# Substitutions in an antibody Fv against a DUF721 protein

The target was a DUF721 domain-containing protein from Bacteroidales, or possibly one domain of it: MKRKKAEPIDNILARYLRHIGLETPLNQYRLINAWALVVGENIAKKTKDIYIKNQTLCVSLQSPALRSDLQMKRQTLIARLNATVGTQVIVDIHFT

The starting antibody Fv was: VH: QVQLQESGAGLVKPSETLSLTCGVAGGSISGYFWSWIRQPPGKGLEWIGEIYDNGYTKYNPSLKSRVTISVDTSKSQFSLKLSSVTAADTAVYYCARATSDNILSVYFGYWGQGTLVTVSS VL: DIQMTQSPSILSASVGDRVTITCRASQSINSYLAWYQQKPGKAPTLVIYDASKLQSGVPSRFSGTESGTEFTLTISSLQPDDFATYYCQQSRAYPLTFGQGTKLEIK

Predicted starting complex, target first:
Amino acid sequence: MKRKKAEPIDNILARYLRHIGLETPLNQYRLINAWALVVGENIAKKTKDIYIKNQTLCVSLQSPALRSDLQMKRQTLIARLNATVGTQVIVDIHFT
Amino acid sequence: QVQLQESGAGLVKPSETLSLTCGVAGGSISGYFWSWIRQPPGKGLEWIGEIYDNGYTKYNPSLKSRVTISVDTSKSQFSLKLSSVTAADTAVYYCARATSDNILSVYFGYWGQGTLVTVSS
Amino acid sequence: DIQMTQSPSILSASVGDRVTITCRASQSINSYLAWYQQKPGKAPTLVIYDASKLQSGVPSRFSGTESGTEFTLTISSLQPDDFATYYCQQSRAYPLTFGQGTKLEIK
Repeated sequence: MKRKKAEPIDNILARYLRHIGLETPLNQYRLINAWALVVGENIAKKTKDIYIKNQTLCVSLQSPALRSDLQMKRQTLIARLNATVGTQVIVDIHFT
Repeated sequence: QVQLQESGAGLVKPSETLSLTCGVAGGSISGYFWSWIRQPPGKGLEWIGEIYDNGYTKYNPSLKSRVTISVDTSKSQFSLKLSSVTAADTAVYYCARATSDNILSVYFGYWGQGTLVTVSS
Repeated sequence: DIQMTQSPSILSASVGDRVTITCRASQSINSYLAWYQQKPGKAPTLVIYDASKLQSGVPSRFSGTESGTEFTLTISSLQPDDFATYYCQQSRAYPLTFGQGTKLEIK
């Protein structure tokens, strides 16, 4: 047996979800859940609200100092968050 | 403790493809971003790119057209291919990982020993 | 790209000296800066992260400060083990970039 021709489970799941129209909501859910991984638990605990609208991650934070710090790192955050999902889910972050 | 080790051919002919593998031991490859960094002899450091455990990559724009980074989580390895090499690609190549809890900032706390790749005409 | 410019390129000093190495970013990077030490034939090692925080296992004679876009690594009393090349690295934006290095030599 030369090589088992098996498609990775992730590809099969992605095609199924696309077929039934759920791939985008699942990817958005995955990105939001990756927030704590990317920013660390200390910042995650100081996050009041987080959601996606129009390919923009909207993040509400407890302090103006934290908001200013994260605004300086917005491009890296976008790249790292999208990377954890494996596709471009967001193109921008809006801090409030 | 996580340990990284580069391997691959140390001599590559011009116009050919440089190919390196980084073995990851003493920790999980999953859940982390993995980087390649190079240093020409007697010169500074250049970040080549990174890969997440799901295969998602980000490359330095200066190399983007020639670089491919890949990961094999089942073998605890990730790799670098750099095509169409010239003498300017002669360098020590390092694999590296950022610290596990530094997600706002990418700082490399874990490095392989480095491997010299010479591109000789 | 954010360019990181170190000065001096070479610094000669004696054991016991207080030395400073400077790194300037071409634009604001907040505190997103690391310092690395590299000895000949070895990989770099992380010394300072977030501009001023000491990496675990690094002697307290090392410190980092920042003012605007200028960042300073200070060794308060130079030891024989400290002769090496030092690099700064910004992690504010992709691509991640390093300074060109400062070689710290015995006088």

The site was largely helical, comprising target residues L37 to G40 and much of S68 to Q88. Binder residues carry H: (heavy chain) or L: (light chain), target residues have no prefix, and numbering runs sequentially along each chain. Nothing was measured: all structures and effects on binding were a prediction model's estimates, presumably sensible ones.

Each variant was made from and compared with the incumbent, the best design up to that point.

## H:L104D

In CDR-H3, H:L104 lay against L70, K73 and L77, and its backbone hydrogen-bonded to K73. With aspartate there, predicted affinity fell. The complex could not be modelled reliably, but a charge probably suited those leucine neighbours poorly.

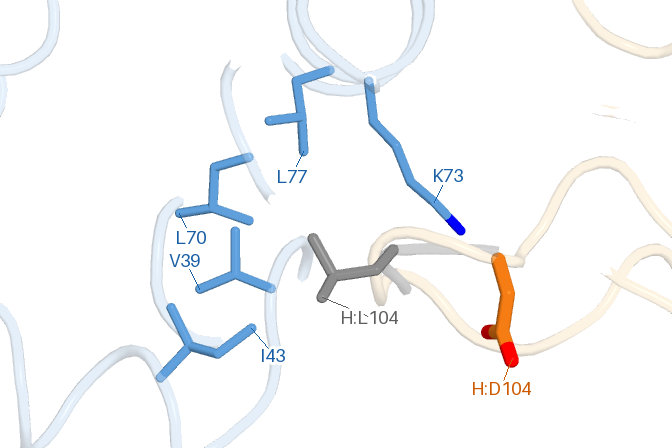
H:L104D near L70, K73 and L77, with the old side chain gray, the new one orange and target residues blue. Dashes in these pictures mark polar contacts in a single prediction; the text goes by what most predictions agree on, which may be fewer bonds.

## H:I103K

Lysine replaced the adjacent H:I103, which rested on L37 and V38. Predicted affinity hardly moved, and the incumbent stayed. The variant's placement was uncertain, leaving this tolerance unexplained.

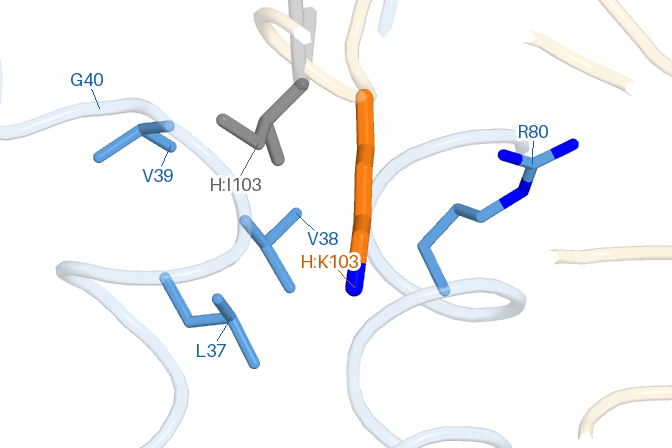
H:I103K beside L37, V38 and R80.

## L:Y94W

L:Y94 in CDR-L3 contacted T76 and A79 and hydrogen-bonded to R80. Tryptophan was predicted to impair binding. No dependable structure emerged, though the larger ring, lacking a hydroxyl, may have fitted less well.

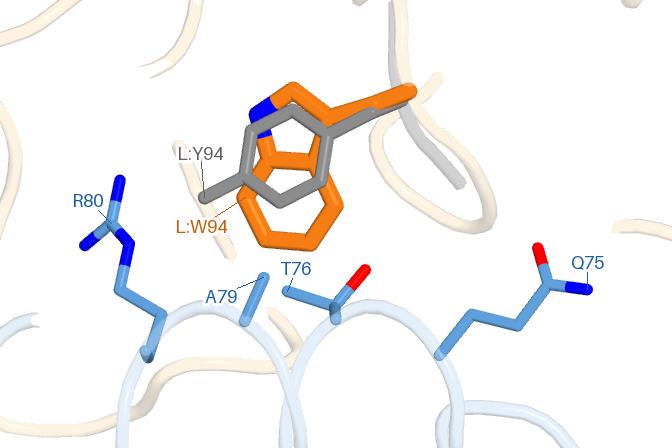
L:Y94W overlaid on the incumbent's pose, near T76, A79 and R80.

## H:S105Q

H:S105 in CDR-H3, which only grazed K73, became glutamine. The predicted effect was negative. The geometry was unresolved, so crowding by the longer side chain was only a possibility.

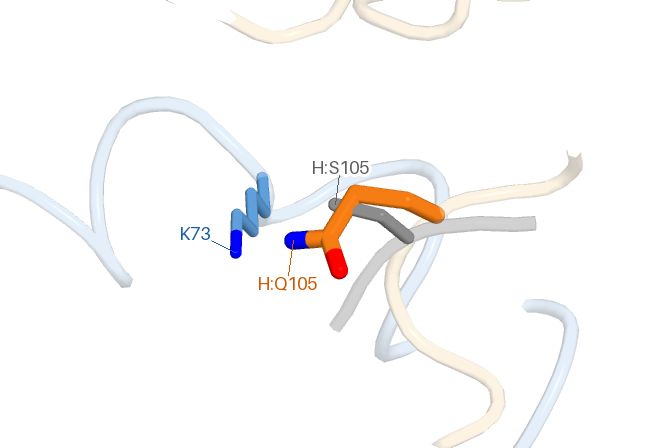
H:S105Q next to K73.

## H:E50R

H:E50 in CDR-H2 formed a salt bridge with R80. Switching to arginine was expected to reduce affinity. Although the model settled on no clear arrangement, the charge reversal plausibly turned attraction into repulsion.

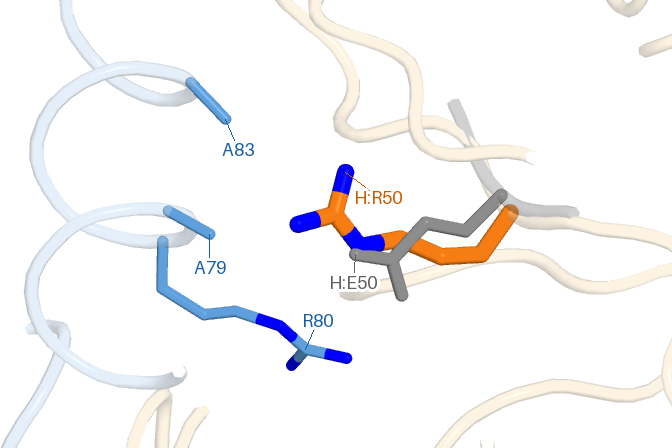
H:E50R superimposed on the incumbent's pose, with A79, R80 and A83.

## L:I29L

Leucine replaced L:I29, a CDR-L1 residue that brushed M72. The predicted effect was neutral, and the substitution was not kept. Leucine made no lasting target contact. Elsewhere, H:Y56 lost N82, and H:L104 lost L70 and its hydrogen bond to K73, apparently at little cost.

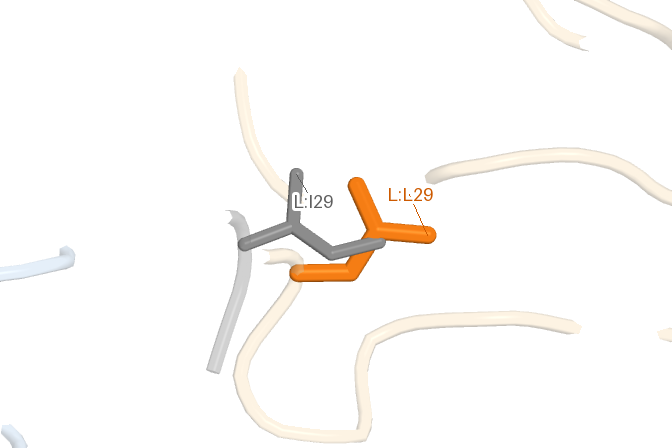
L:I29L, with no target residue near enough to draw.

## L:Y94P

Proline took the place of the tyrosine that met T76, A79 and R80. Predicted affinity dropped, and the new contacts could not be trusted. Losing the aromatic ring and hydroxyl was a likely cause.

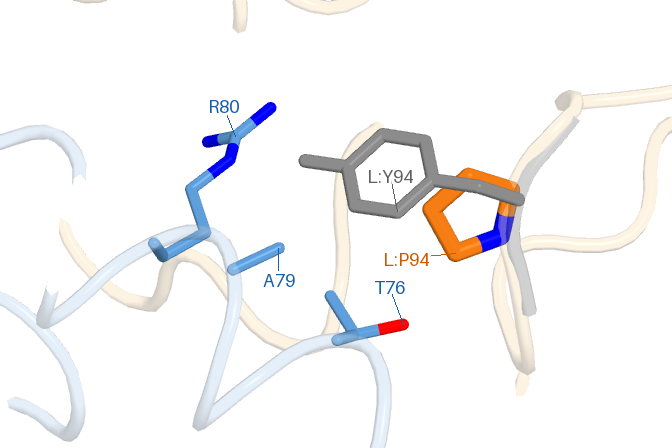
L:Y94P laid onto the incumbent's pose, beside T76, A79 and R80.

## L:Y94N

Asparagine put a small amide where L:Y94 had reached T76, A79 and R80. This was predicted to impair binding. The pose was doubtful, but asparagine, though able to hydrogen-bond, was perhaps too short to cover the same surface.

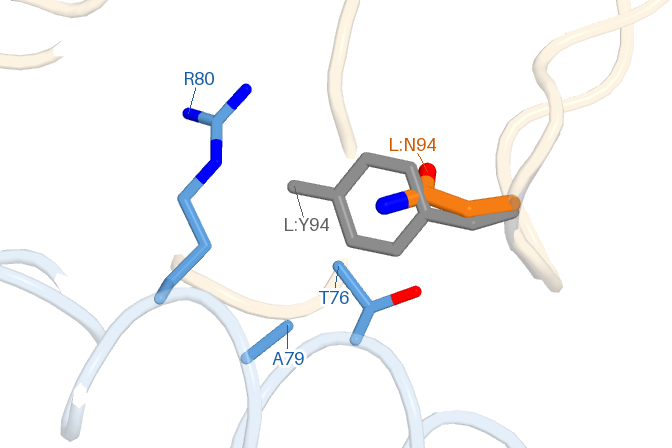
L:Y94N on the incumbent's pose, with T76, A79 and R80.

## L:Y94H

Histidine offered a different ring in place of tyrosine's against T76, A79 and R80. The predicted effect was negative, with no reliable geometry. Together, the substitutions here suggested a need for tyrosine's particular combination of ring size and hydroxyl.

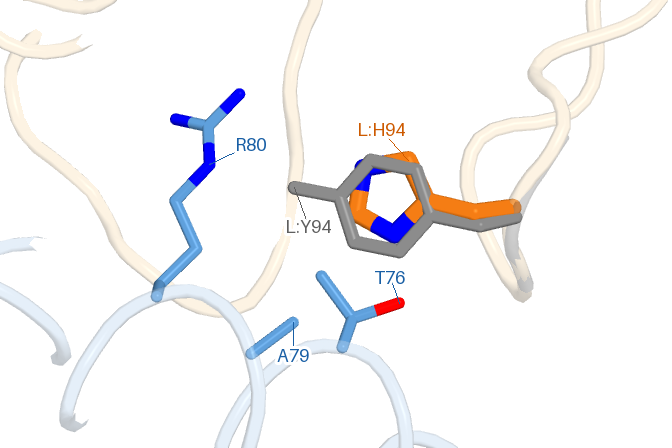
L:Y94H overlaid on the incumbent's pose, near T76, A79 and R80.

## H:I103L

The isoleucine touching L37 and V38 was exchanged for its isomer, leucine. Predicted affinity rose sharply, and this variant became the incumbent. H:L103 sat against V38 and formed a backbone-to-backbone hydrogen bond with it. Moving the side-chain branch farther from the main chain may have let the backbones meet. Lysine also lacks a branch next to the backbone and had changed little, so leucine's nonpolar shape probably mattered too.

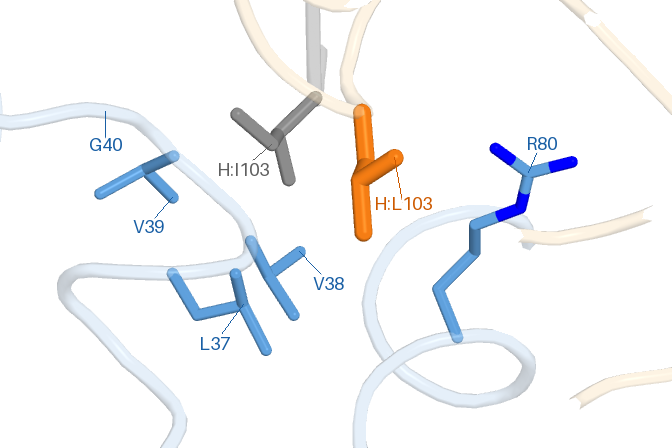
H:I103L beside L37, V38 and V39.

## H:F33R

H:F33 in CDR-H1 leaned on R80 and A83. Arginine was expected to reduce affinity greatly. No trustworthy complex resulted, but trading a flat, nonpolar ring for a positive charge beside R80 was presumably unfavorable.

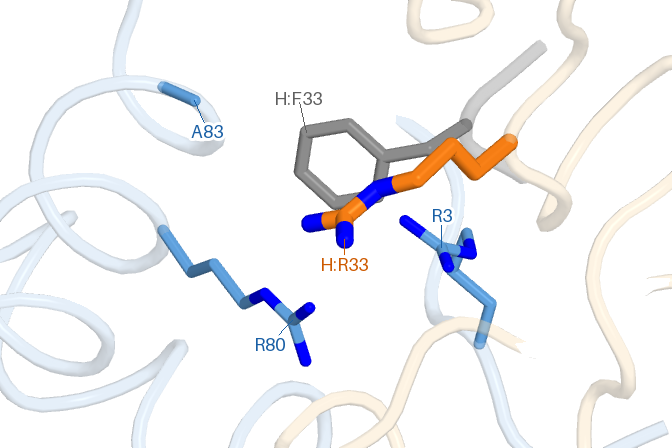
H:F33R with target residues R3, R80 and A83.

## H:L104D in the H:I103L background

Aspartate again replaced H:L104, which now contacted V39, K73 and L77 and kept its backbone bond to K73. Predicted affinity fell steeply. The pose was again uncertain, though both results were consistent with a hydrophobic patch that disfavored charge.

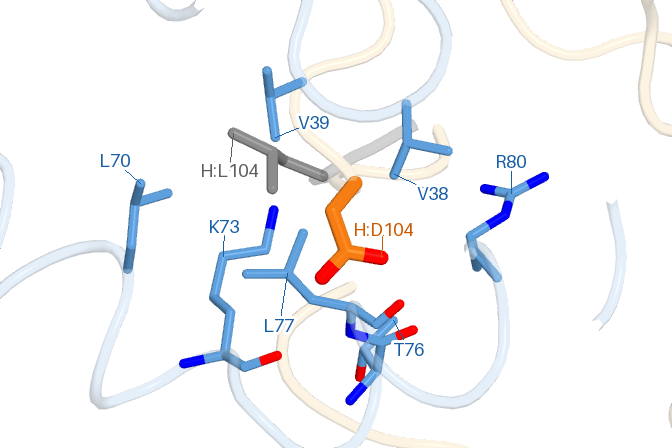
H:L104D among V39, K73 and L77.

## L:A93D

L:A93 in CDR-L3 made only glancing contact with T76. Aspartate was predicted to improve binding and joined H:I103L in the incumbent. It merely skimmed Q75 and T76, while L:R92 lost its hydrogen bond to the M72 backbone, so the contacts did not explain the gain. Longer-range attraction to a site containing K73 and R80 was one possibility.

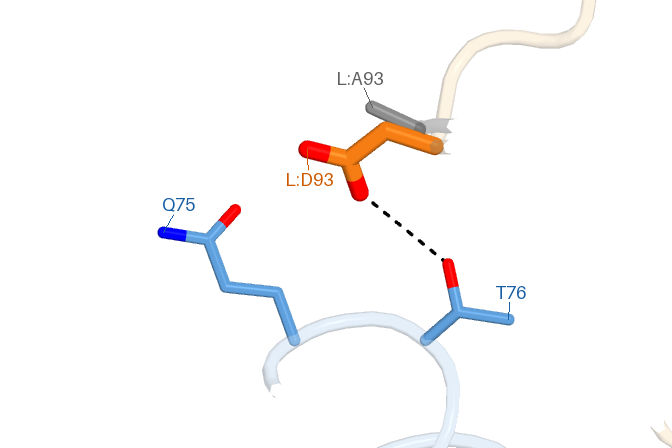
L:A93D near Q75 and T76.

## H:F33Q

Glutamine replaced the phenylalanine lying against R80 and A83. The predicted effect was strongly negative, and the binder could not be placed with confidence. Since neutral glutamine shared arginine's fate, loss of the ring seemed a better explanation than charge alone.

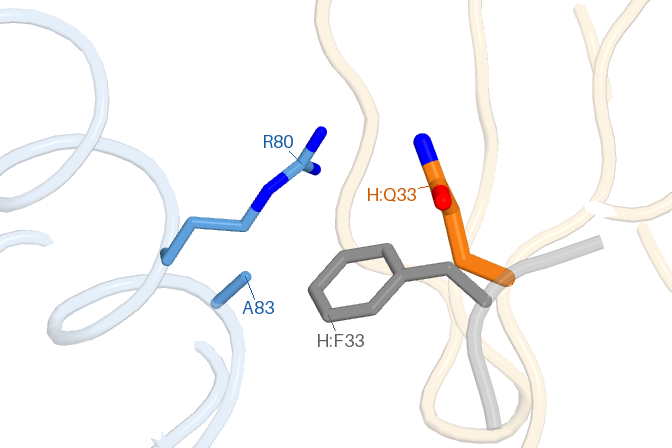
H:F33Q beside R80 and A83.

## L:R92Q

L:R92 in CDR-L3 lay along M72, and its backbone hydrogen-bonded to T76. With glutamine, predicted affinity fell markedly. The new residue kept the T76 bond and added one to the M72 backbone, but gave up the packing against M72. H:L104 also lost its bond to K73, and L:Y32 its packing against D69. Arginine's long side chain may have helped seat the wider interface.

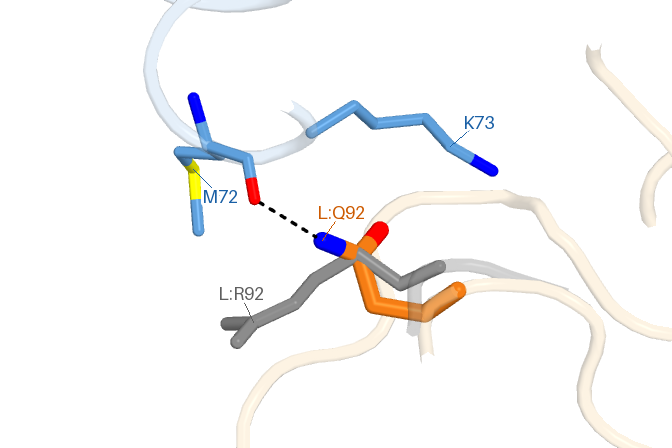
L:R92Q next to M72 and K73.

## H:N54V

H:N54 in CDR-H2 hydrogen-bonded to the backbone of A83. Valine was predicted to impair binding severely. It had no consistent target contact, although H:Y52 gained contact with A83 and L:R92 regained its bond to M72. These apparently could not replace a hydrogen bond that valine's side chain cannot make.

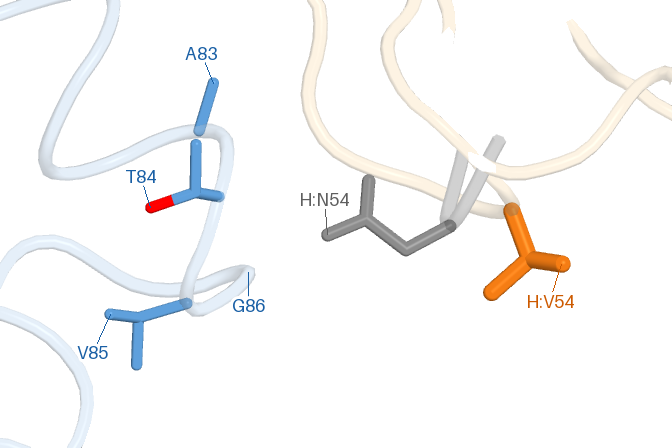
H:N54V near A83, T84, V85 and G86.

## L:D93N

The aspartate at the fringe of Q75 and T76 became its neutral counterpart, asparagine. This was expected to reduce affinity, so aspartate stayed. L:N93 rested on Q75 and hydrogen-bonded to it, H:Y56 gained contact with N82, and L:R92 bonded to the M72 backbone. However, H:L103 lost a backbone bond that the incumbent made with L37. That loss, or the missing charge, may have outweighed the added contacts.

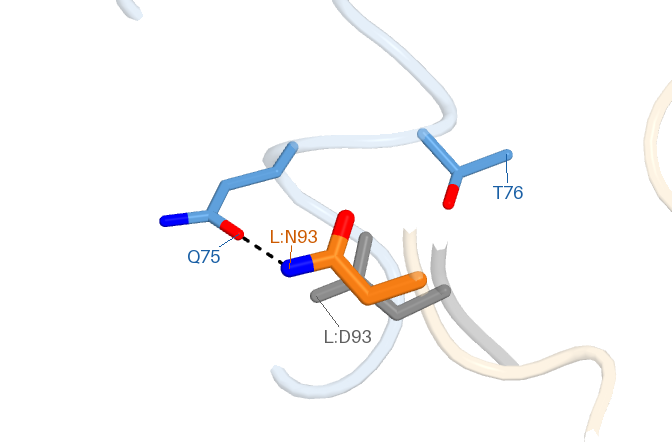
L:D93N beside Q75 and T76.

## L:L96F

L:L96 in CDR-L3 had no persistent contact with the target. With phenylalanine, predicted affinity rose, and the substitution was kept. The ring lightly touched T76 and R80, and L:Y32 gained contact with M72. The extra bulk may have filled spare room and steadied neighbouring loops.

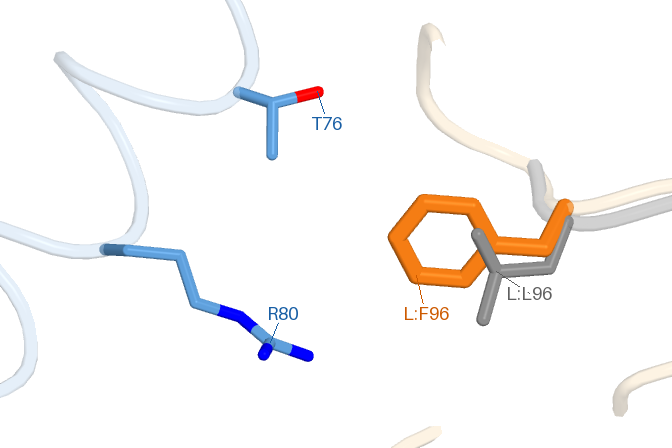
L:L96F near T76 and R80.

## H:I103L + L:A93D + L:L96F

The best design overall combined these substitutions, had a confidently modelled interface, and was predicted to bind far better than the start: VH: QVQLQESGAGLVKPSETLSLTCGVAGGSISGYFWSWIRQPPGKGLEWIGEIYDNGYTKYNPSLKSRVTISVDTSKSQFSLKLSSVTAADTAVYYCARATSDNLLSVYFGYWGQGTLVTVSS VL: DIQMTQSPSILSASVGDRVTITCRASQSINSYLAWYQQKPGKAPTLVIYDASKLQSGVPSRFSGTESGTEFTLTISSLQPDDFATYYCQQSRDYPFTFGQGTKLEIK

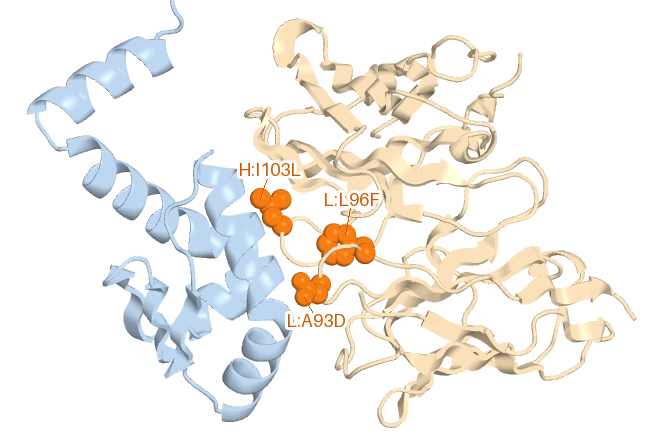
The final complex, with the target pale blue, the binder pale orange and the side chains of H:I103L + L:A93D + L:L96F as orange spheres.

## What this target wanted from a binder

The predictions favored leucines at H:103 and H:104, which together covered L37, V38, K73, T76 and L77 while their backbones hydrogen-bonded to the target. Around R80 they favored an acid at H:50, an aromatic ring at H:33 and tyrosine at L:94. The A83 backbone suited a hydrogen-bond donor at H:54, and M72 suited the long arginine at L:92. Aspartate at L:93 and phenylalanine at L:96 raised predicted affinity despite little direct contact.

Other contacts were never tested by substitution. L:N30, L:Y32 and L:S91 met the stretch from D69 to K73, H:Y52 and H:Y56 met the stretch from A83 to T87, and H:N102 touched V39.

The predictions argued against an acid at H:104, a positive charge at H:50, polar replacements for H:F33, glutamine at H:105 or L:92, valine at H:54, and every tested replacement for L:Y94. A new hydrogen bond was not enough to raise predicted affinity at L:92 or L:93, where it came with the loss of a charge and of contacts elsewhere.